A Nanobody on a Glutamine Amidotransferase Domain Protein, One Substitution at a Time

The most distinctive residue of this site is an asparagine on an exposed helix of the target. It is polar and uncharged, with a glutamate directly after it and a lysine a little further along, and greasy side chains lie close by. A binder here has to satisfy polar groups and cover nonpolar surface at once. The target is a glutamine amidotransferase domain-containing protein from Campylobacter, and the binder is a nanobody. Every structure and every effect on binding described below came from a prediction model, not from a laboratory measurement.

Target sequence: MKVGVISKLIKSSYGETMQAIDLRFCPILEQNGFKTNLLIYGKTPNLKELDAVIISGGNDLNSLISNDINAARDEFETIVLNECLKLNLPILGICKGAQSLANILGAKFKKIDNHVGVHEILWRNGKKFEVNSYHNWAIEYNLNGEILATSSDNTVEAFINNDKKIIGAMWHFEREETLSAASKEIFKIFKELK
Starting nanobody: QVQLVESGGGSVQAGGSLRLSCAASGSTDSIDAMGWYRQAPGKQRELVAAIADAGFTNYADFVKGRFTISRDNAKNTVYLQMNSLKPEDTAVYYCKALLLSTSGGDRLEGYWGQGTQVTVSS

Modelled complex:
């Protein structure tokens, strides 16, 4: 399954804007049946050659924390996501990428403090999983889609919209020492959107 | 080529409202998104709001529900409804269109309008 990957943006200590991605992100995807292709900011993506798009974590929504880096990422995401919706391409969002997709689905966001790295989620079938995430903004449940998983504070941890072929997860699969059952389930569902 | 013409700027007292318009003409069928940016004197240009062709929107955090971006596809026109205006909203507001290159280039194309002045007095 050929996937385009949207990386995060960072500034160097000298003010240079760079694309960055956790070195574990693409190798884990490739071990799980994806062929990854990093998308280049400022370049027209050839989405017709791809089966899907995956949006990495990092940065913040510009609607929550405005700065030039967050605006630039949101601008590129807007173009790519618009083209994905036109082409009916599946989209998976991870952490910040999930927030971008939740925003498209009309979600509201709640600021959270002292969010722990490892926490429990409740899957829609009643199973509990432990996941690793860090985020200052949680997704509230008023989105146009189906909720796949929640946390104990009634925030959305995973969601899907089958009509738009959108799936999001708020945790970072790339930070897991061994790919969790929750992350494997997300990949399985994402492949089925094809 | 895309041409953008802004209108609707002006002077208003704090708490007032303005509605900006941006009409796009030319090769408009390939526009992926349109948006509004603003530049106050001595500051860098910053995103205010954007709307994708598919209809989803993005806002800057300082908007805080005061502004609404919308579009009329029949007229290729994007609007920014600005309510509860504050003196710090004083800036030149620019319309921007983003589209895929139709000339075979690999780069994203961005087109800017000339800008319209918004002045909010205290």
């Amino acid at each position: 399954m050929k996937v385009g990957v949207i990386s995060k943006l960072i500034k160097s200590s000298y003010g240079e804007t760079m694309q960055a991605i956790d070195l574990r992100f693409c190798p884990i995807l490739e071990q799980n049946g994806f062929k990854t292709n990093l998308l280049i900011y400022g370049k027209t993506p050839n989405l017709k050659e791809l089966d899907a798009v995956i949006i990495s974590g990092g940065n913040d929504l510009n609607s929550l924390i405005s700065n030039d880096i967050n605006a630039a990422r949101d601008e590129f995401e807007t173009i790519v996501l618009n083209e994905c919706l036109k082409l009916n391409l599946p989209i998976l969002g991870i952490c910040k990428g999930a927030q971008s997709l939740a925003n498209i689905l009309g979600a509201k966001f709640k600021k959270i403090d002292n969010h722990v790295g490892v926490h429990e989620i409740l899957w829609r079938n009643g199973k509990k999983f432990e996941v690793n995430s860090y985020h200052n903004w949680a997704i509230e449940y008023n989105l146009n889609g189906e909720i796949l998983a929640t946390s104990s504070d009634n925030t959305v941890e995973a969601f899907i919209n089958n009509d738009k072929k959108i799936i999001g997860a708020m945790w970072h699969f790339e930070r897991e020492e061994t790919l969790s059952a929750a992350s494997k389930e997300i990949f399985k569902i994402f492949k089925e959107l094809k | 080529q895309v041409q953008l013409v802004e209108s609707g700027g002006g002077s208003v007292q704090a708490g007032g409202s303005l509605r900006l318009s941006c009409a796009a003409s030319g090769s408009t069928d390939s526009i992926d998104a349109m948006g509004w940016y603003r530049q106050a004197p001595g500051k860098q240009r910053e995103l205010v709001a954007a709307i994708a062709d598919a209809g989803f929107t993005n806002y800057a955090d300082f908007v805080k529900g005061r502004f609404t971006i919308s579009r009329d596809n029949a007229k290729n026109t994007v609007y920014l409804q600005m309510n509860s205006l504050k003196p710090e909203d004083t800036a030149v507001y620019y319309c921007k269109a983003l589209l895929l290159s139709t000339s075979g280039g690999d780069r994203l194309e961005g087109y800017w309008g000339q800008g319209t002045q918004v002045t909010v007095s205290s």

Residues are numbered sequentially along each chain, not by an antibody scheme. The asparagine is Asn82, followed by Glu83 and Lys86. In the starting model, the binder's Asp32, Ala52, Asp53, Ala54 and Phe56 all touched Asn82. Lys96 paired with the target's Glu75, and Leu108 lay along the loop at Gly42 to Thr44. Each step below was compared with the parent, meaning the best design so far.

Step 1 was F56H. Phe56, in CDR2, packed against the target's Thr78, Leu81, Asn82, Leu85 and Ile104. One would have expected the F56H variant, compared with the parent, to bind the target far more weakly. The model gave no reliable placement for His56. A likely reason is that the smaller, more polar ring suited this largely greasy patch less well. The parent stayed as it was.

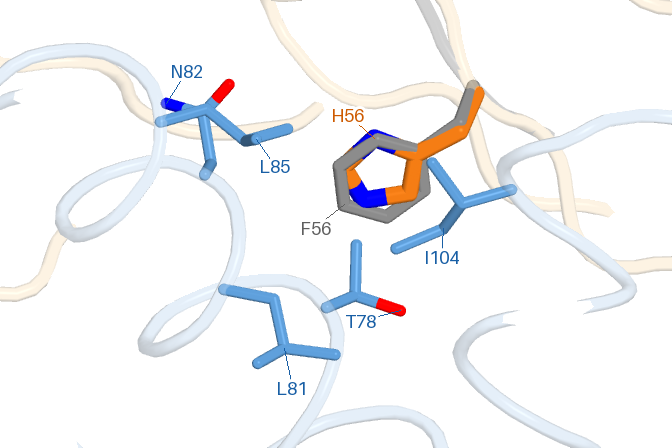
F56H with target residues Thr78, Leu81, Asn82, Leu85 and Ile104; the old side chain is gray, the new one orange and the target blue. Only one of the repeated predictions is pictured each time, with dashes for its possible hydrogen bonds; the text counts only contacts that most of the models share.

Step 2 was A33L. Ala33, in CDR1, only grazed the target's Thr78. Swapping in A33L was predicted to leave a stronger binder of the target. Leu33 packed against Glu75, Thr78 and Ile79, probably because its larger nonpolar side chain covered more surface. Nearby, Asp32 lost its hydrogen bonds to Asn82 while Asp53 gained one. Leu33 was carried forward.

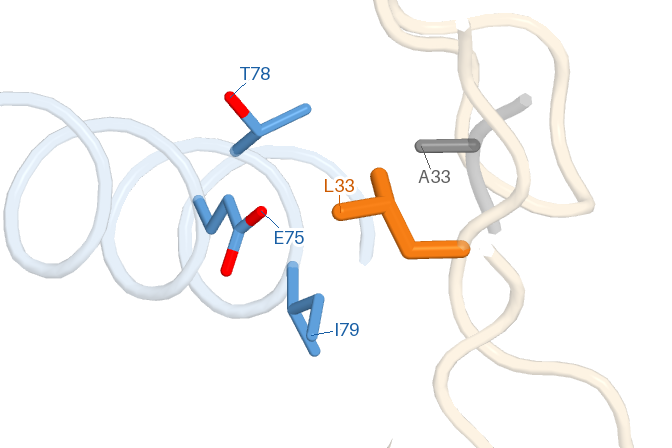
A33L with target residues Glu75, Thr78 and Ile79.

Step 3 was F56W/K96R/L100Y/L108F. Phe56 packed on Leu81, Asn82 and Ile104, Lys96 formed a salt bridge with Glu75, and Leu100 lightly touched Thr44. Leu108 packed on Gly42, Lys43 and Thr44 and shared a backbone hydrogen bond with Gly42. With all four in place, the binder was predicted to bind the target much less readily. None of the new side chains could be placed with confidence, so the loss cannot be pinned on any one of them. The parent was kept.

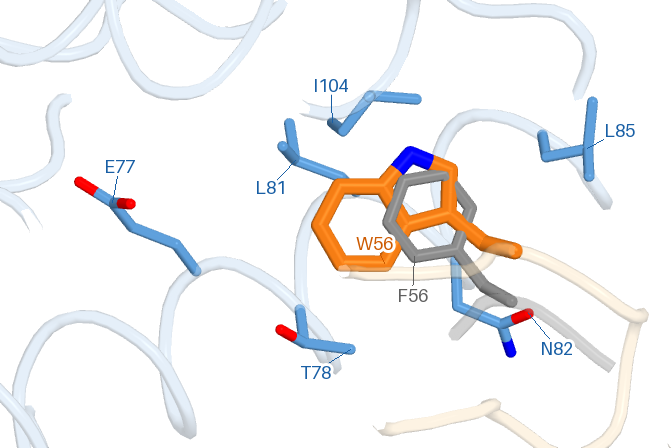
F56W with target residues Glu77, Thr78, Leu81, Asn82, Leu85 and Ile104.

Step 4 was D32F. Asp32, in CDR1, packed on Ile79 in this parent. The predicted summary for D32F was a setback. Phe32 still packed on Ile79 and added Thr44, so the contacts do not explain the loss. Asp32 was retained.

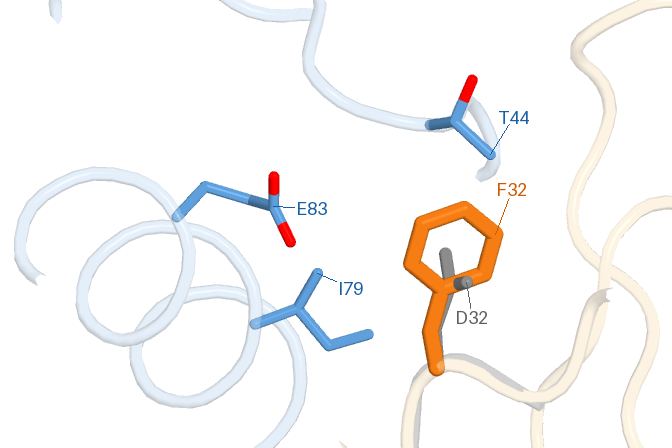
D32F with target residues Thr44, Ile79 and Glu83.

Step 5 was A54L. Ala54, in CDR2, made a backbone hydrogen bond to Asn82 and packed on Lys86. The modeled A54L variant appeared to enhance binding to the target. Leu54 kept the hydrogen bond and packed on Asn82, Leu85 and Lys86; its extra nonpolar bulk probably helped, above all beside Leu85. Asp32 also came to pair with Lys86. Leu54 joined the parent.

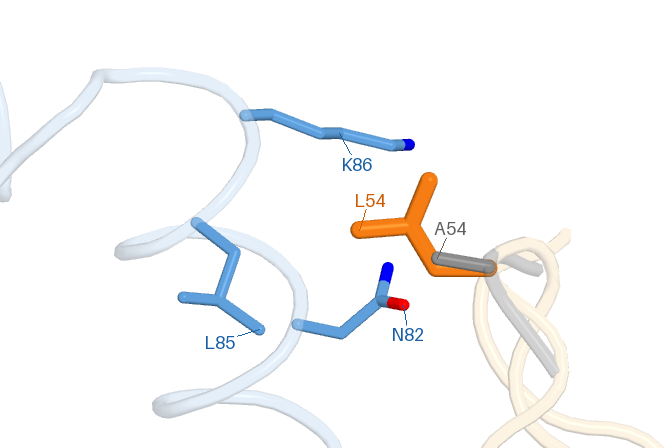
A54L with target residues Asn82, Leu85 and Lys86, the old binder laid onto the new pose.

Step 6 was T102Y. Thr102, in CDR3, had no steady contact with the target. Predicted engagement of the target by the T102Y variant intensified. Tyr102 packed on Thr44, plausibly because its large aromatic side chain could cover surface that threonine left open. Tyr102 was carried forward.

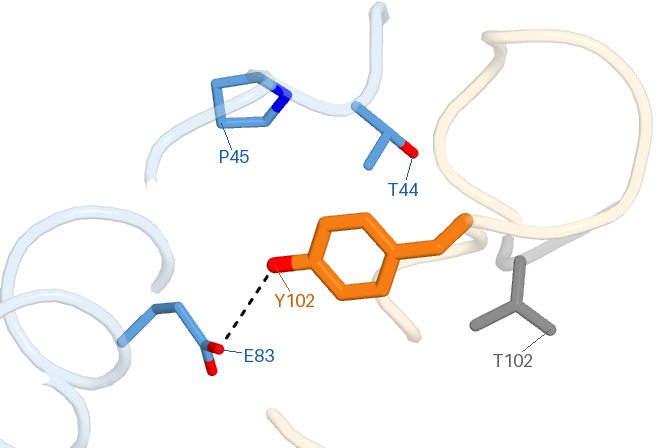
T102Y with target residues Thr44, Pro45 and Glu83.

Step 7 was D53E. Asp53, in CDR2, hydrogen-bonded to Asn82 and formed a salt bridge with Lys86. One would have expected the D53E variant, compared with the parent, to bind the target about as tightly. Glu53 kept the salt bridge but not the hydrogen bond. Keeping the negative charge opposite Lys86 may be what mattered. The parent retained Asp53.

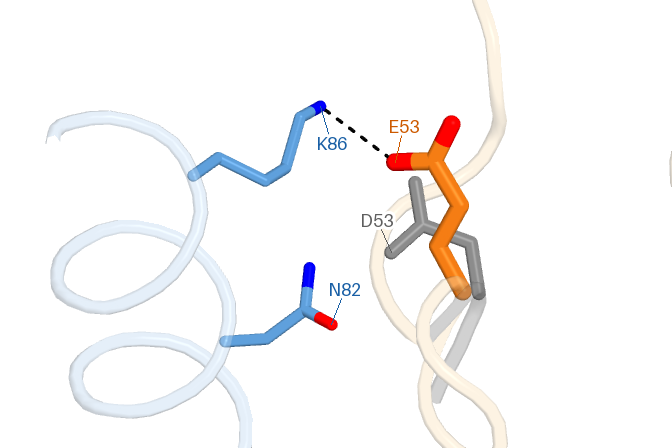
D53E with target residues Asn82 and Lys86.

Step 8 was L108A. Leu108, in CDR3, packed on Gly42, Lys43, Thr44 and Phe76 and shared a backbone hydrogen bond with Gly42. Swapping in L108A was predicted to leave a far weaker binder of the target. Ala108 made only slight contact with the loop, and the hydrogen bond disappeared. The lost nonpolar bulk is a likely cause. Leu108 stayed.

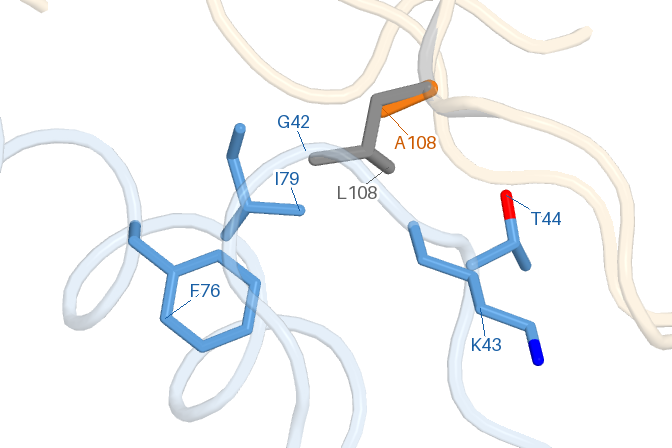
L108A with target residues Gly42, Lys43, Thr44, Phe76 and Ile79.

Step 9 was S101D. Ser101, in CDR3, made a backbone hydrogen bond to Thr44. With Asp101 in place, the binder was predicted to bind the target about as before. The hydrogen bond was gone and only light contact with Thr44 remained, which suggests that the bond had counted for little. Ser101 was kept.

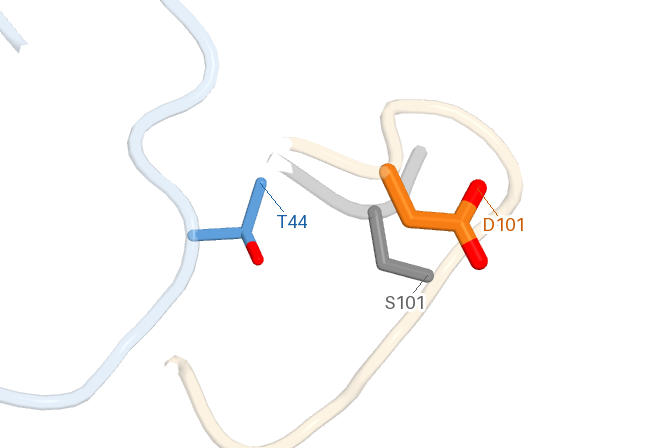
S101D with target residue Thr44.

Step 10 was L98V. Leu98, in CDR3, packed on Glu75 and Ile79. The predicted summary for L98V was a neutral change. Val98 kept its contact with Ile79 and lost the one with Glu75, while Leu33 packed on Ile79 again. The shorter side chain was still nonpolar, which may be enough here. Leu98 remained in the parent.

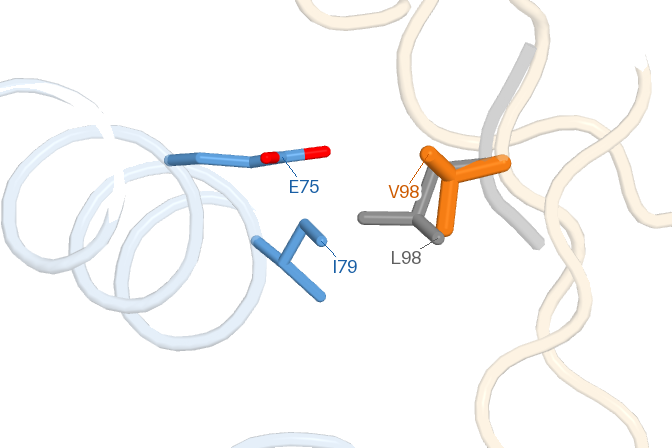
L98V with target residues Glu75 and Ile79.

Step 11 was Y59T/K96H/S101N/Y102H. Tyr59, in CDR2, shared a backbone hydrogen bond with Ser63, Lys96 paired with Glu75, Ser101 made a backbone hydrogen bond to Thr44, and Tyr102 packed on Thr44. The modeled combination appeared to impair binding to the target. All four contacts were lost or reduced to a light touch. That fits the result, but does not show which loss mattered most. None was carried forward.

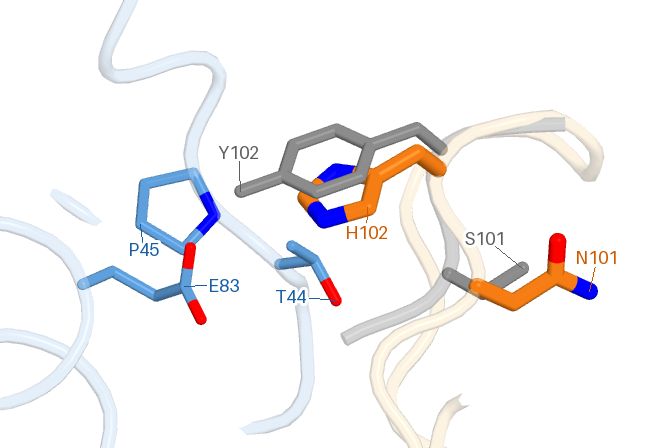
Y102H and S101N with target residues Thr44, Pro45 and Glu83.

Step 12 was D32P/L98V/G110R. Asp32 packed on Ile79 and paired with Lys86, but also sat near the like-charged Glu83. Leu98 packed on Glu75 and Ile79, and Gly110, in CDR3, had no steady contact. Predicted engagement of the target by this variant intensified. Arg110 formed a salt bridge with Glu75, Val98 packed on Ile79, and Pro32 lightly touched Asn82 and Glu83. L98V alone had been neutral, so the gain probably involved D32P, G110R or the combination. All three joined the parent.

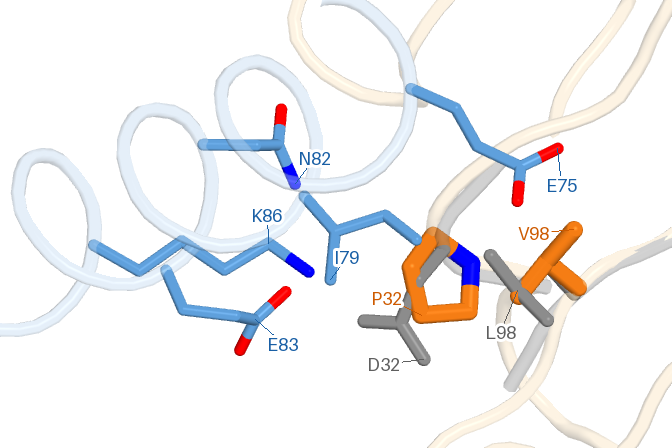
D32P and L98V with target residues Glu75, Ile79, Asn82, Glu83 and Lys86.

Step 13 was P32V/D53L/L54Y/L108N. Pro32 lightly touched Asn82 and Glu83; Asp53 hydrogen-bonded to Asn82 and paired with Lys86; Leu54 packed on Asn82, Leu85 and Lys86; Leu108 covered the Gly42 loop and Phe76. One would have expected this variant, compared with the parent, to bind the target far more weakly. Leu53 lost the salt bridge, Tyr54 lost its contact with Lys86, and Asn108 kept only its backbone hydrogen bond. The causes cannot be separated. The parent was unchanged.

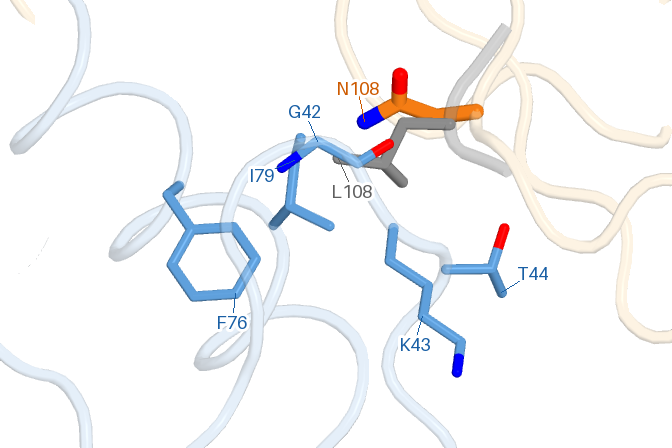
L108N with target residues Gly42, Lys43, Thr44, Phe76 and Ile79.

Step 14 was D53E/K96V/L99R/S101D. Asp53 hydrogen-bonded to Asn82 and paired with Lys86, Lys96 paired with Glu75, Leu99 had no steady contact, and Ser101 made its backbone hydrogen bond to Thr44. Swapping in these four was predicted to leave a stronger binder of the target. Glu53 kept its earlier contacts, gained a backbone hydrogen bond to Asn82 and packed on Lys86. Val96 and Arg99 had no steady contact, and Asp101 only brushed Thr44. D53E and S101D had each been neutral alone in an earlier parent, so the credit stays shared. All four were carried forward.

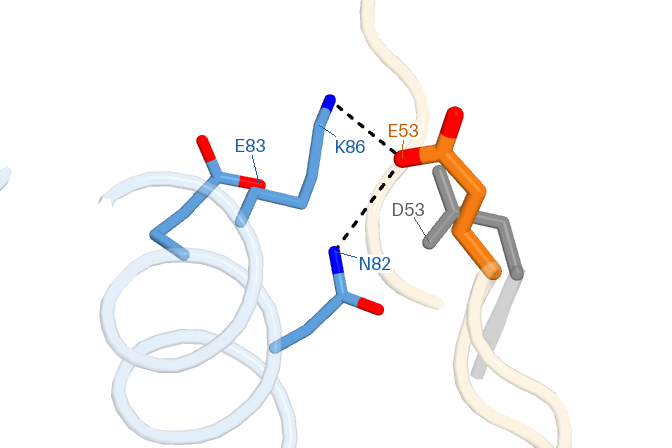
D53E with target residues Asn82, Glu83 and Lys86.

Step 15 was Y102D. Tyr102 packed on Thr44. With Asp102 in place, the binder was predicted to bind the target about as before. Asp102 had no steady contact, and the contacts do not explain why losing the tyrosine cost so little here. Tyr102 stayed.

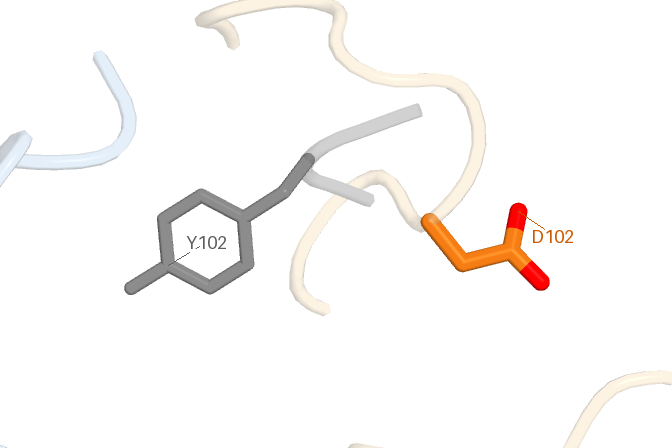
Y102D, the old binder laid onto the new pose; no target residue is close enough to be drawn.

Step 16 was N58L/Y59H/L108I. Asn58, in CDR2, hydrogen-bonded to Thr78, Tyr59 shared its backbone hydrogen bond with Ser63, and Leu108 packed on the loop and Phe76. The predicted summary was a neutral change. Leu58 packed on Asp74, Glu75 and Thr78, His59 kept its hydrogen bond, and Ile108 kept most of its contacts. Small gains and losses may have cancelled. The parent was kept.

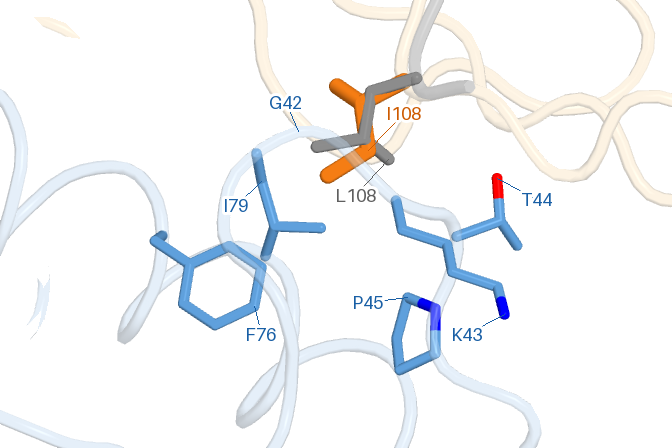
L108I with target residues Gly42, Lys43, Thr44, Pro45, Phe76 and Ile79.

Step 17 was A52K/L54I/D101E/L108M. Ala52, in CDR2, packed on Asn82; Leu54 packed on Asn82, Leu85 and Lys86; Asp101 lightly touched Thr44; Leu108 covered the loop and Phe76. The modeled variant appeared to impair binding to the target severely. No new side chain had a trustworthy position, so the contacts cannot say which substitution did the harm. The parent stood.

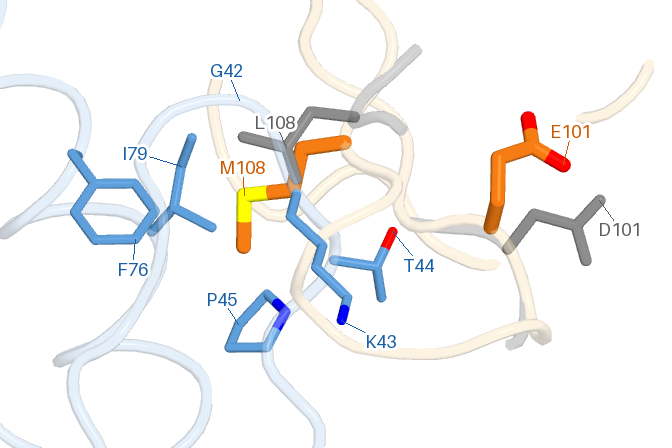
L108M and D101E with target residues Gly42, Lys43, Thr44, Pro45, Phe76 and Ile79, the variant laid onto the earlier design's pose.

The best design overall was therefore the parent set at step 14, predicted to bind far more strongly than the starting nanobody. It carries D32P, A33L, D53E, A54L, K96V, L98V, L99R, S101D, T102Y and G110R.

Final nanobody: QVQLVESGGGSVQAGGSLRLSCAASGSTDSIPLMGWYRQAPGKQRELVAAIAELGFTNYADFVKGRFTISRDNAKNTVYLQMNSLKPEDTAVYYCVAVRLDYSGGDRLERYWGQGTQVTVSS

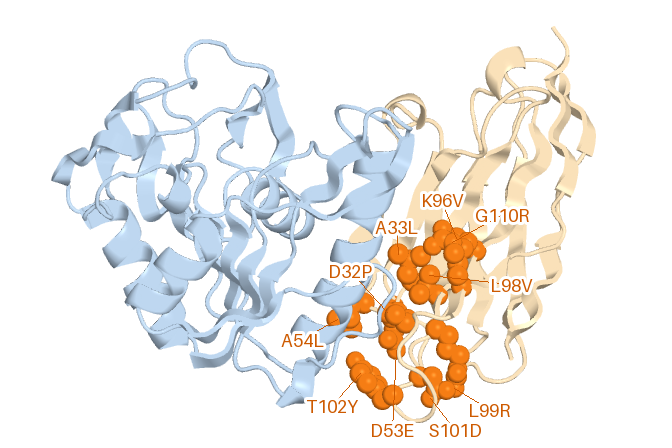
The whole final complex, with the target pale blue, the binder pale orange and the side chains that differ from the start shown as orange spheres.

What does this target want from a binder? The predictions favor nonpolar side chains at two anchor positions. Position 56 wants phenylalanine against Leu81, Leu85 and Ile104: histidine alone was costly, and tryptophan appeared only in a failed group. Position 108 wants a bulky nonpolar residue against the Gly42 loop and Phe76. Alanine alone was very costly, isoleucine was tolerated within a neutral group, and asparagine and methionine appeared only in failed groups.

Leucine at 33 and at 54 adds useful cover over Ile79 and Leu85. Position 98 accepts leucine or valine. Position 53 favors an acid facing Lys86, either aspartate or glutamate; leucine there appeared only in a failed group. Arginine at 110 can pair with Glu75, though its own share of the gain was never isolated. At position 32, phenylalanine was unfavorable, while proline came in with a successful group. Position 101 is tolerant, and tyrosine at 102 helped in one parent but was dispensable in a later one.

The predictions advise against trimming or adding polarity at the greasy anchors, and against giving up the acid opposite Lys86 without good reason.